Reading the interface of a minibinder for a translational machinery protein

Target, a translational machinery protein from Pseudomonadota: MSVSHAVVWLDHQHAQILNPDAPEAPAVMLHAHAYQTRQHGSRVRTEHEFFGAVCDALSKAGEILVTGGHTAQADFRHYVGKHRAALAPQIAGWEILDRPTEAQLRVYAQHYFRRHDRMTGDTPLR

Starting binder, 76 residues: MKLIFLKDKENGFYLAQSEDGDYYVFFVSDEYFPDFLDRPEDYIQFRTKSKKIAIRRYKAYVRAFKKFEESLEKAQ

Co-folded model of the target and the binder:
């Protein structure tokens, strides 16, 4: 039996999350709303709340591919390491993608996990 | 912001009306629930003046999340 997969594409305001192995399940769309930033001041705090929601949505996946722009990935990686360290072992990789469609993200993740599972020995036949 | 909750939590989503009359869908993890009570505006996923649209959007969020989670359980 294979491990479950999830992929996210994110920037600082939007996340698209899907299971590349389940075409019947629509993408989960999360976003930071403008109201999030004004009253509470700290850019780091509002970013952490959004990234926290993303991590919660991903938490049950066996392997996670994180995609997005370079800066957003770096900030998300820092957030995970600092505040959600338990999620880090579930993250199989970090890939830069420029605003893919849902279909593009799904195909990209399918290819990624096929190659990754073969290279890392995560194949259930071990 | 002061809220009147219209639906109990489902998969981390809440549906509520603010005192200004607008309707909101929120997404909140259990870890951040105390902060959500203090600063609910940080957790907004959707805002509308229409109760009917708000209910429809809330149900759509919940359904999409449930299907995603179910798909992870079936991938073994």
């Amino acid at each position: 039996m294979s491990v479950s997969h999830a992929v996210v594409w994110l920037d600082h305001q939007h996340a698209q999350i899907l299971n590349p192995d389940a075409p019947e399940a629509p993408a989960v769309m999360l976003h930071a709303h403008a109201y999030q930033t004004r009253q509470h001041g700290s850019r780091v705090r509002t970013e952490h709340e959004f990234f926290g929601a993303v991590c919660d949505a991903l938490s049950k996946a066996g392997e996670i591919l994180v995609t997005g722009g370079h800066t957003a990935q770096a900030d998300f990686r820092h957030y995970v390491g600092k505040h959600r360290a338990a999620l880090a072992p579930q993250i199989a990789g970090w890939e830069i993608l420029d605003r893919p469609t849902e279909a593009q993200l799904r195909v990209y993740a399918q290819h990624y996990f096929r190659r990754h599972d073969r290279m890392t020995g995560d194949t259930p036949l071990r | 912001m002061k809220l009147i909750f219209l639906k109990d939590k489902e998969n981390g989503f809440y549906l509520a009306q603010s005192e200004d009359g607008d309707y909101y869908v929120f997404f909140v993890s259990d870890e951040y629930f105390p902060d959500f009570l203090d600063r609910p505006e940080d957790y907004i996923q959707f805002r509308t003046k229409s109760k009917k649209i708000a209910i429809r959007r809330y149900k759509a969020y919940v359904r999409a999340f449930k299907k995603f989670e179910e798909s992870l359980e079936k991938a073994q």

The site spans target strands carrying Ile17, Leu18, Val28 and Leu30, nearby loops, and a helical stretch with Arg45, Glu49, Ala53, Asp56 and Ala57. The binder's second helix lays Phe65, Phe68 and Leu72 against the strands and their surroundings, while its loops face the charged stretch. All complexes here are modelled, and every outcome is a prediction drawn from them, not a measurement. Each trial changes the template, meaning the best binder so far.

Trial 1, A64L+F68W, is predicted to destabilize the complex severely. No reliable binding arrangement emerges. Binder Phe68 normally nestles among target Ala6, Ile17, Leu18, Asn19 and Val28, with Ala64 grazing the edge, so enlarging both may overfill the space.

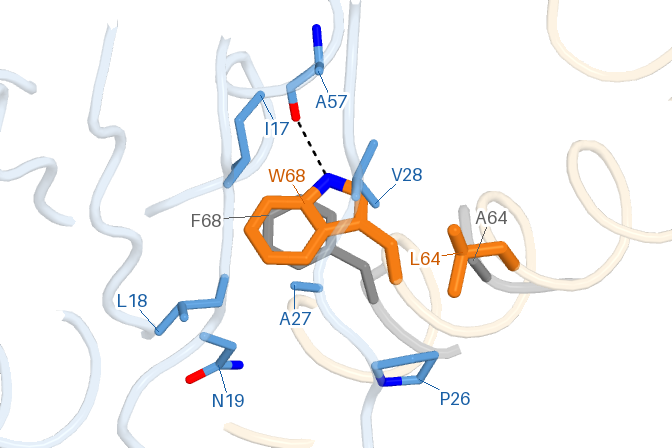
F68W and A64L near target Ile17, Leu18 and Val28, with old side chains gray, new ones orange and target residues blue. Throughout, dashed lines are the polar contacts of just the one model drawn; only those that persist from model to model count as bonds in the text.

Trial 2, E31Y+R39M, underperforms in silico. Binder Met39 leaves the like-charged target Arg45 for Arg38, but the loop loses salt bridges from position 31 to target Arg84 and from Asp42 to target Arg45. That probably outweighs any relief from repulsion.

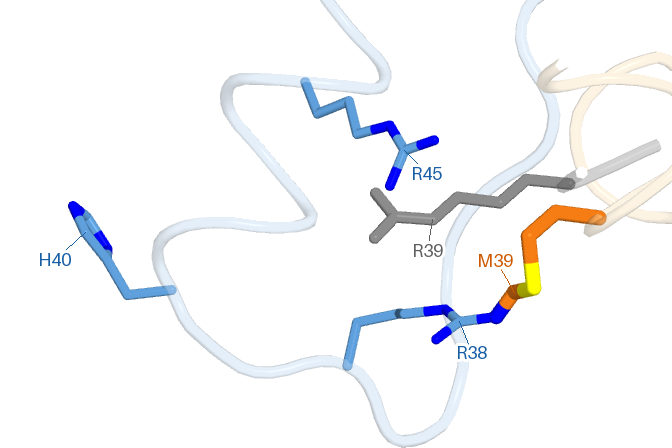
R39M with target Arg38, His40 and Arg45.

With S29H+F68L in trial 3, predicted affinity is lower. Binder His29 adds hydrogen bonds to target Glu49 and Asp56, while the smaller Leu68 trades target Ala6 for Ala57 and binder Tyr32 loses its bond to target Tyr79. New hydrogen bonds do not guarantee a net gain.

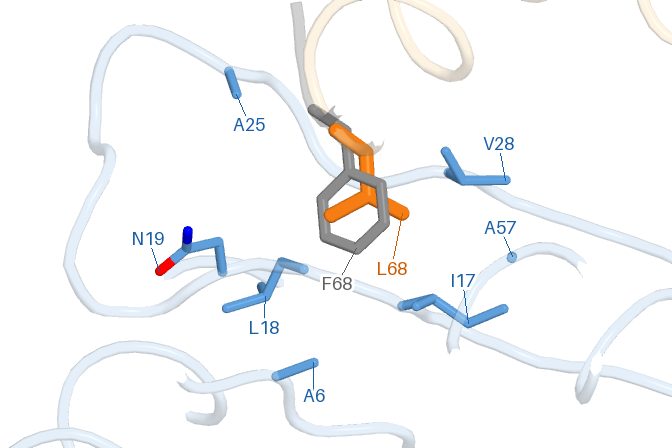
F68L among target Ala6, Ile17, Leu18 and Val28.

Trial 4, D42G+Y43R, is predicted to stabilize the complex and becomes the template. Binder Tyr43 merely leaned on target Glu49, whereas Arg43 forms salt bridges to both Glu49 and Asp56 and rests against Ala53. Gly42 gives up a bridge to target Arg45 but removes a negative charge beside Glu49. Both changes plausibly suit this acidic patch, despite other lost loop bridges.

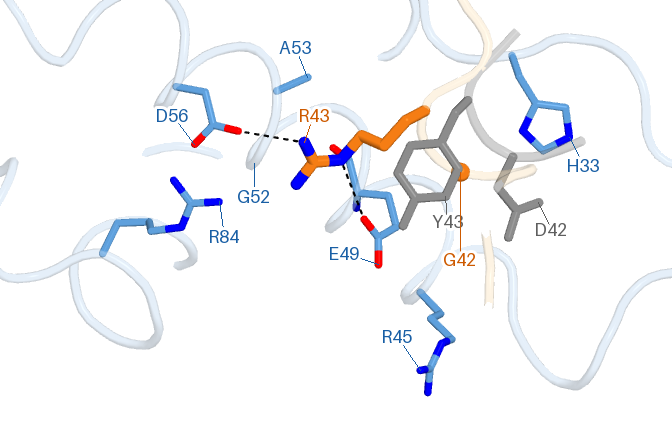
Y43R and D42G near target Arg45, Glu49 and Asp56.

The modelled interface deteriorates in trial 5, S29K+E41D+R43Q. Binder Asp41 picks up target Tyr35, but neutral Gln43 cannot keep the arginine's salt bridges. Lys29 touches target Asp56 without replacing that pairing, and loses the serine's hydrogen bond.

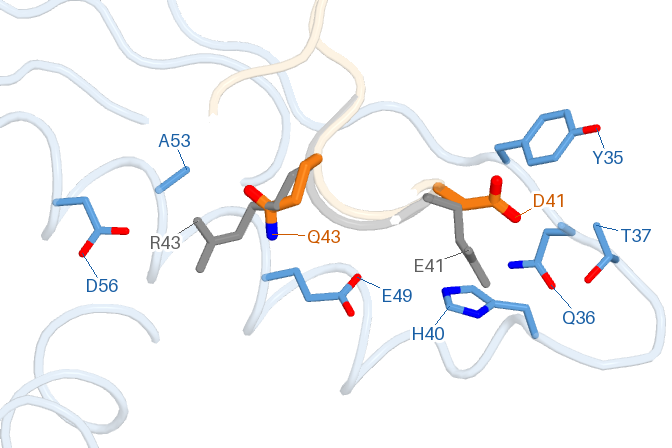
E41D and R43Q with target Tyr35, Glu49 and Asp56.

For trial 6, R43Q+K67R, the predicted effect is negative. The binder shifts, Gln43 hydrogen-bonds to target Thr46 and Glu49, and Arg67 reaches the backbone of target Glu24. These bonds seem a poor exchange for the charged link to the target's Glu49 and Asp56.

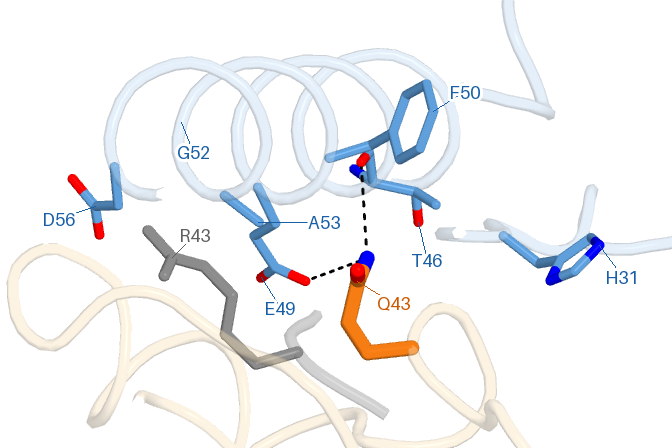
R43Q near target Thr46, Glu49 and Asp56.

Trial 7, F13Q+E41N+A75G, underperforms in silico. All three binder positions were marginal contacts. Asn41 now meets target Tyr35, and binder Tyr61 loses a hydrogen bond to target His31, but the contacts offer no clear explanation.

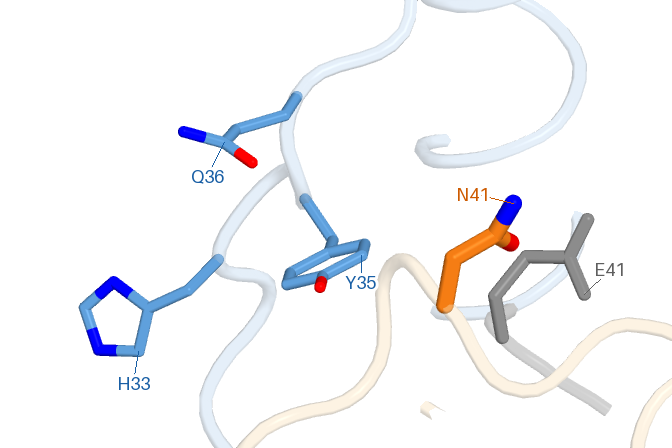
E41N beside target His33, Tyr35 and Gln36.

Predicted affinity is much lower in trial 8, R43D+Q45E. Binder Glu45 keeps the glutamine's bond to the target His31 backbone, though it leaves Leu30. Binder Asp43 replaces the salt bridges with a negative charge next to target Glu49, making repulsion a likely contributor.

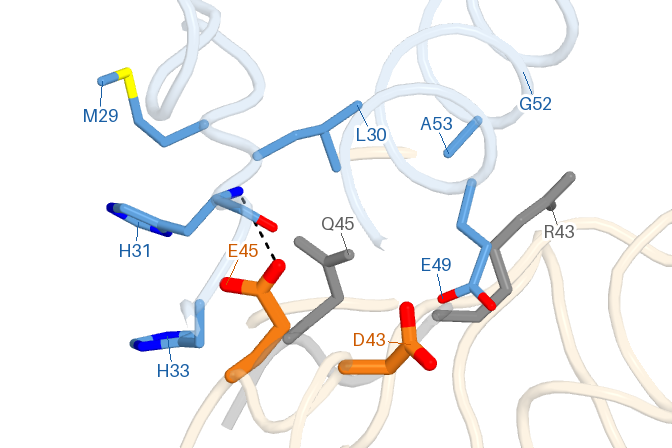
R43D and Q45E near target Leu30, His31 and Glu49.

Trial 9, F27K+R39D+S71N, is predicted to destabilize the complex strongly. Binder Lys27 covers target Leu30 and Ala53 but not Asp56 or Ala57, a likely poor use of a charge on a largely nonpolar patch. Asn71 loses the serine's hydrogen bonds to target Asn19, Asp39 moves from target Arg45 to Thr37, and the whole binder shifts.

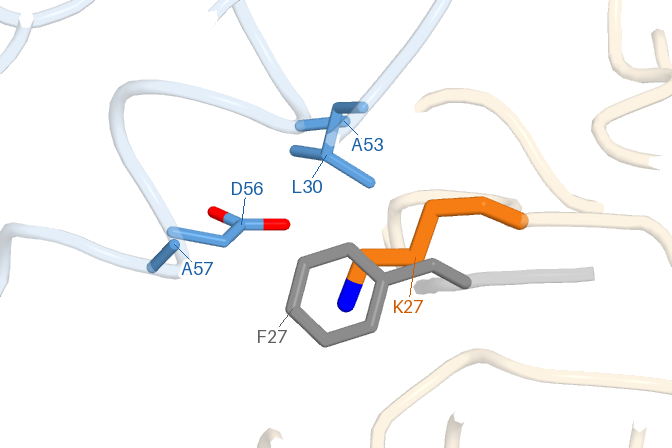
F27K with target Leu30, Ala53, Asp56 and Ala57.

The modelled interface improves in trial 10, F27Y+A75N, and both changes are carried forward. Binder Tyr27 keeps a ring against target Leu30, Ala53 and Ala57, and adds a hydrogen bond to the Ala57 backbone. Asn75 only brushes target Ser2, as the alanine did, so the tyrosine is the likelier cause, though it is not tested alone.

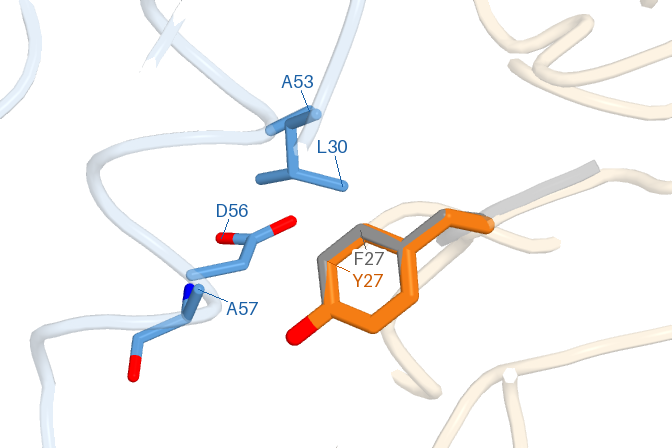
F27Y with target Leu30, Ala53 and Ala57.

Trial 11, S29G+K67L+Q76E, outperforms in silico and becomes the template. Binder Gly29 surrenders a hydrogen bond to target Asp56, Leu67 retains the lysine's contact with target Pro26, and Glu76 has no lasting partner. Leucine may suit the nonpolar proline ring better, but the contacts do not really explain the gain.

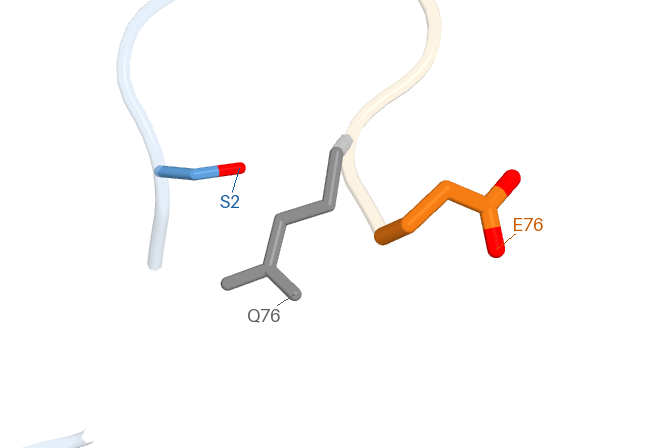
Q76E near target Ser2.

In trial 12, V28F+Q45Y+L67F, the predicted effect is strongly negative. The model finds no dependable placement for the binder. Three aromatic rings arrive together, one replacing the Gln45 side chain at the target His31 backbone, so crowding is possible but cannot be pinned on any one of them.

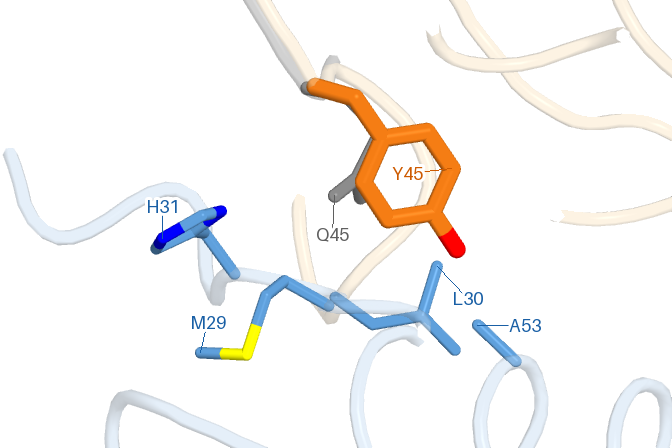
Q45Y near target Leu30 and His31, with the variant laid onto the template's pose.

Trial 13, Y27N+R43K+F65Y, underperforms by a wide margin in silico. Binder Asn27 hardly reaches target Leu30 and Ala53, and Lys43 bridges to target Glu49 but not Asp56. Tyr65 bonds to the target Ala57 backbone in a shifted complex. Ring size at 27 and arginine's broad charged tip at 43 may both matter.

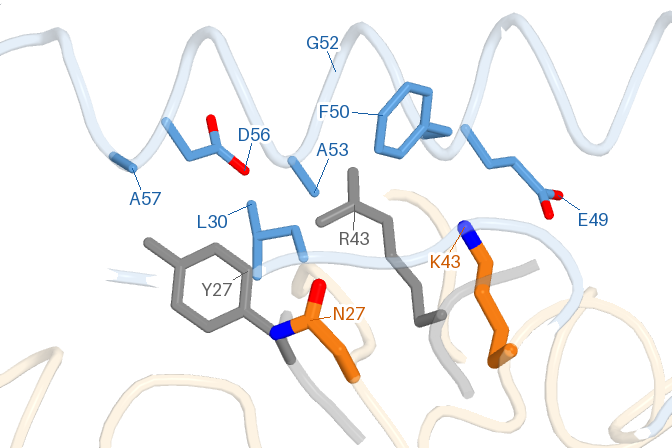
R43K and Y27N near target Leu30, Glu49 and Asp56.

Predicted affinity is lower for trial 14, R39H+Y61W+F65Y. Binder His39 hydrogen-bonds to target Arg45 but forfeits the salt bridge Arg39 makes with Glu49 in this template. Tyr65 adds a bond to the target Met29 backbone, Trp61 stays peripheral, and Phe68 loses target Ala6. The lost bridge and packing may dominate.

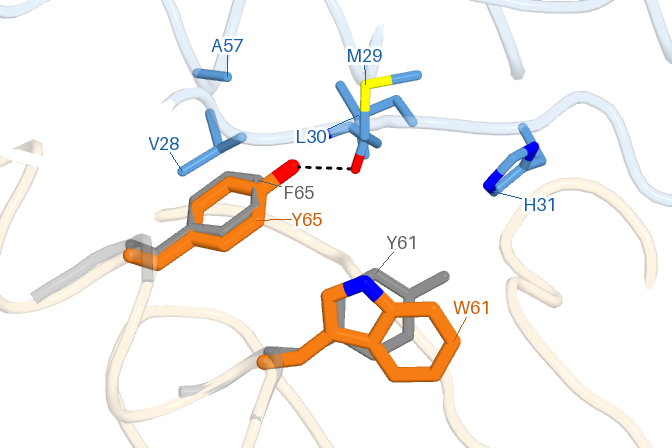
F65Y and Y61W near target Val28, Met29 and Leu30.

Trial 15, V62A+F68L, is predicted to destabilize the complex. Binder position 62 has no stable target contact either way, while Leu68 keeps target Leu18 and Val28 but lets go of Ala6, Ile17 and Asn19. This suggests an underfilled pocket, although Ala62 could also affect the binder's fold.

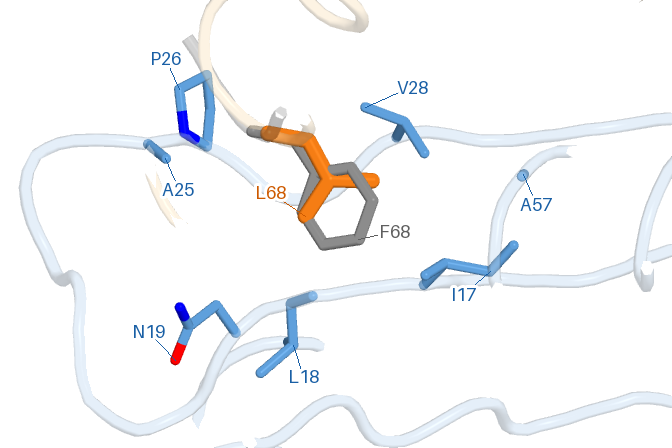
F68L with target Ile17, Leu18, Asn19 and Val28.

The predicted effect of trial 16, V28A+G29A, is negative. Binder Ala29 gains packing and a backbone hydrogen bond with target Asp56, and Ala28 remains marginal. The contacts do not account for the decline, though the loop may need glycine's flexibility or valine's support.

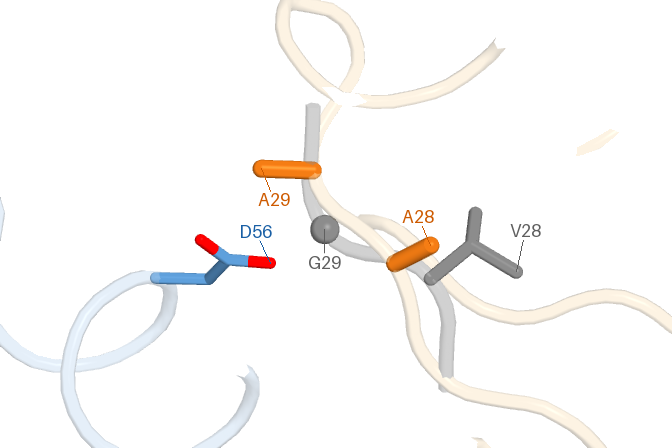
G29A and V28A beside target Asp56.

With D30L+R43W+L72M in trial 17, the modelled interface deteriorates sharply. Binder Leu30 finds no steady partner, and Met72 gains target His5 and Ala6 while leaving Lys60. Trp43 lies against target Glu49 without any salt bridge, which again points to a need for charge here.

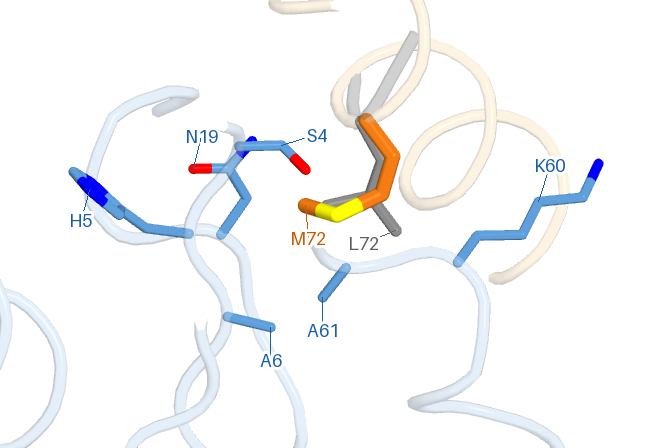
L72M among target Ser4, His5, Ala6 and Lys60.

Trial 18, Q45M+L67D+E76R, gives a much lower predicted affinity. Binder Met45 touches target Leu30 and His31, but its side chain cannot donate the hydrogen bond to the His31 backbone. Asp67 largely withdraws from target Pro26, and Arg76 just skims target Ser2. The first two losses are the likelier causes.

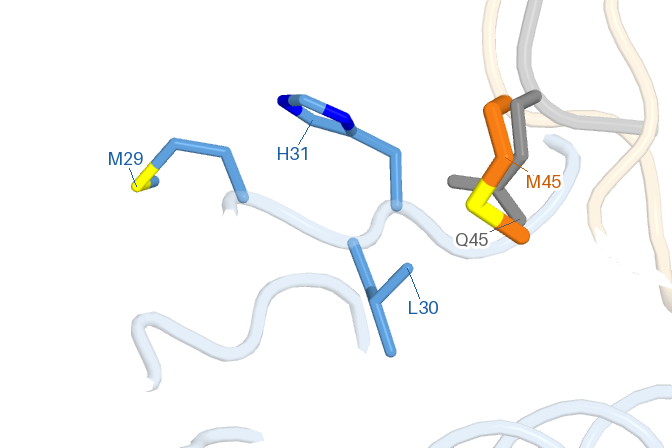
Q45M with target Met29, Leu30 and His31.

Trial 19, L67E+F68L, underperforms in silico. Binder Glu67 still contacts target Pro26, but Leu68 again retreats from target Ala6, Ile17 and Asn19, and binder Arg39 loses its bridge to target Glu49. Every variant with Leu68 fares worse, which implicates it without isolating it.

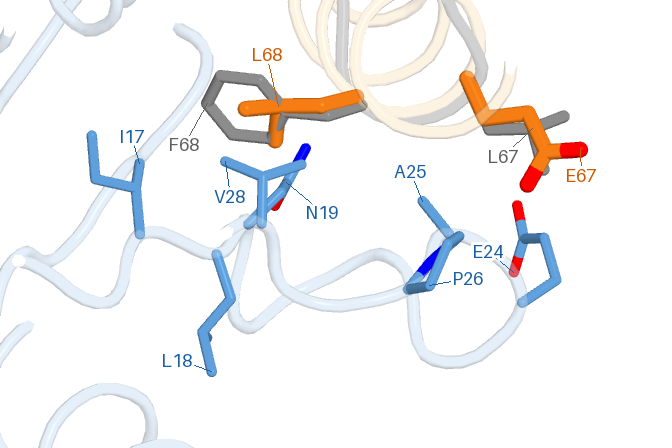
F68L and L67E near target Ile17, Pro26 and Val28.

The best design overall is the template from trial 11, carrying F27Y+S29G+D42G+Y43R+K67L+A75N+Q76E. It far outperforms the start in silico, and its interface is modelled with confidence.

Final binder: MKLIFLKDKENGFYLAQSEDGDYYVFYVGDEYFPDFLDRPEGRIQFRTKSKKIAIRRYKAYVRAFKLFEESLEKNE

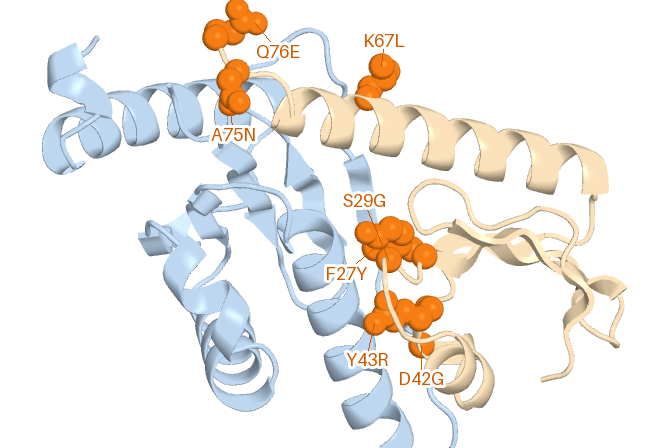
The final complex, with the target pale blue, the binder pale orange and side chains that differ from the start as orange spheres.

For this target, the predictions favor a fitted nonpolar core flanked by specific polar contacts. Binder position 68 does best with phenylalanine in the pocket around target Ile17, Leu18 and Val28, supported by binder Phe65 and Leu72, with Leu67 against target Pro26. Position 27 suits an aromatic ring over target Leu30 and Ala53, preferably tyrosine, which also bonds to the Ala57 backbone. Position 43 favors arginine spanning target Glu49 and Asp56, with binder Arg39 also pairing with Glu49. Binder Gln45 and Ser71 supply hydrogen bonds to target His31 and Asn19, and binder Glu69 pairs with target Lys60.

The predictions argue against removing or reversing the charge at binder position 43, putting short polar or charged side chains at 27, resizing Phe68, or adding several bulky groups at once. Since changes always come in groups, these preferences are inferences, firmest at positions 43 and 68 where the pattern recurs.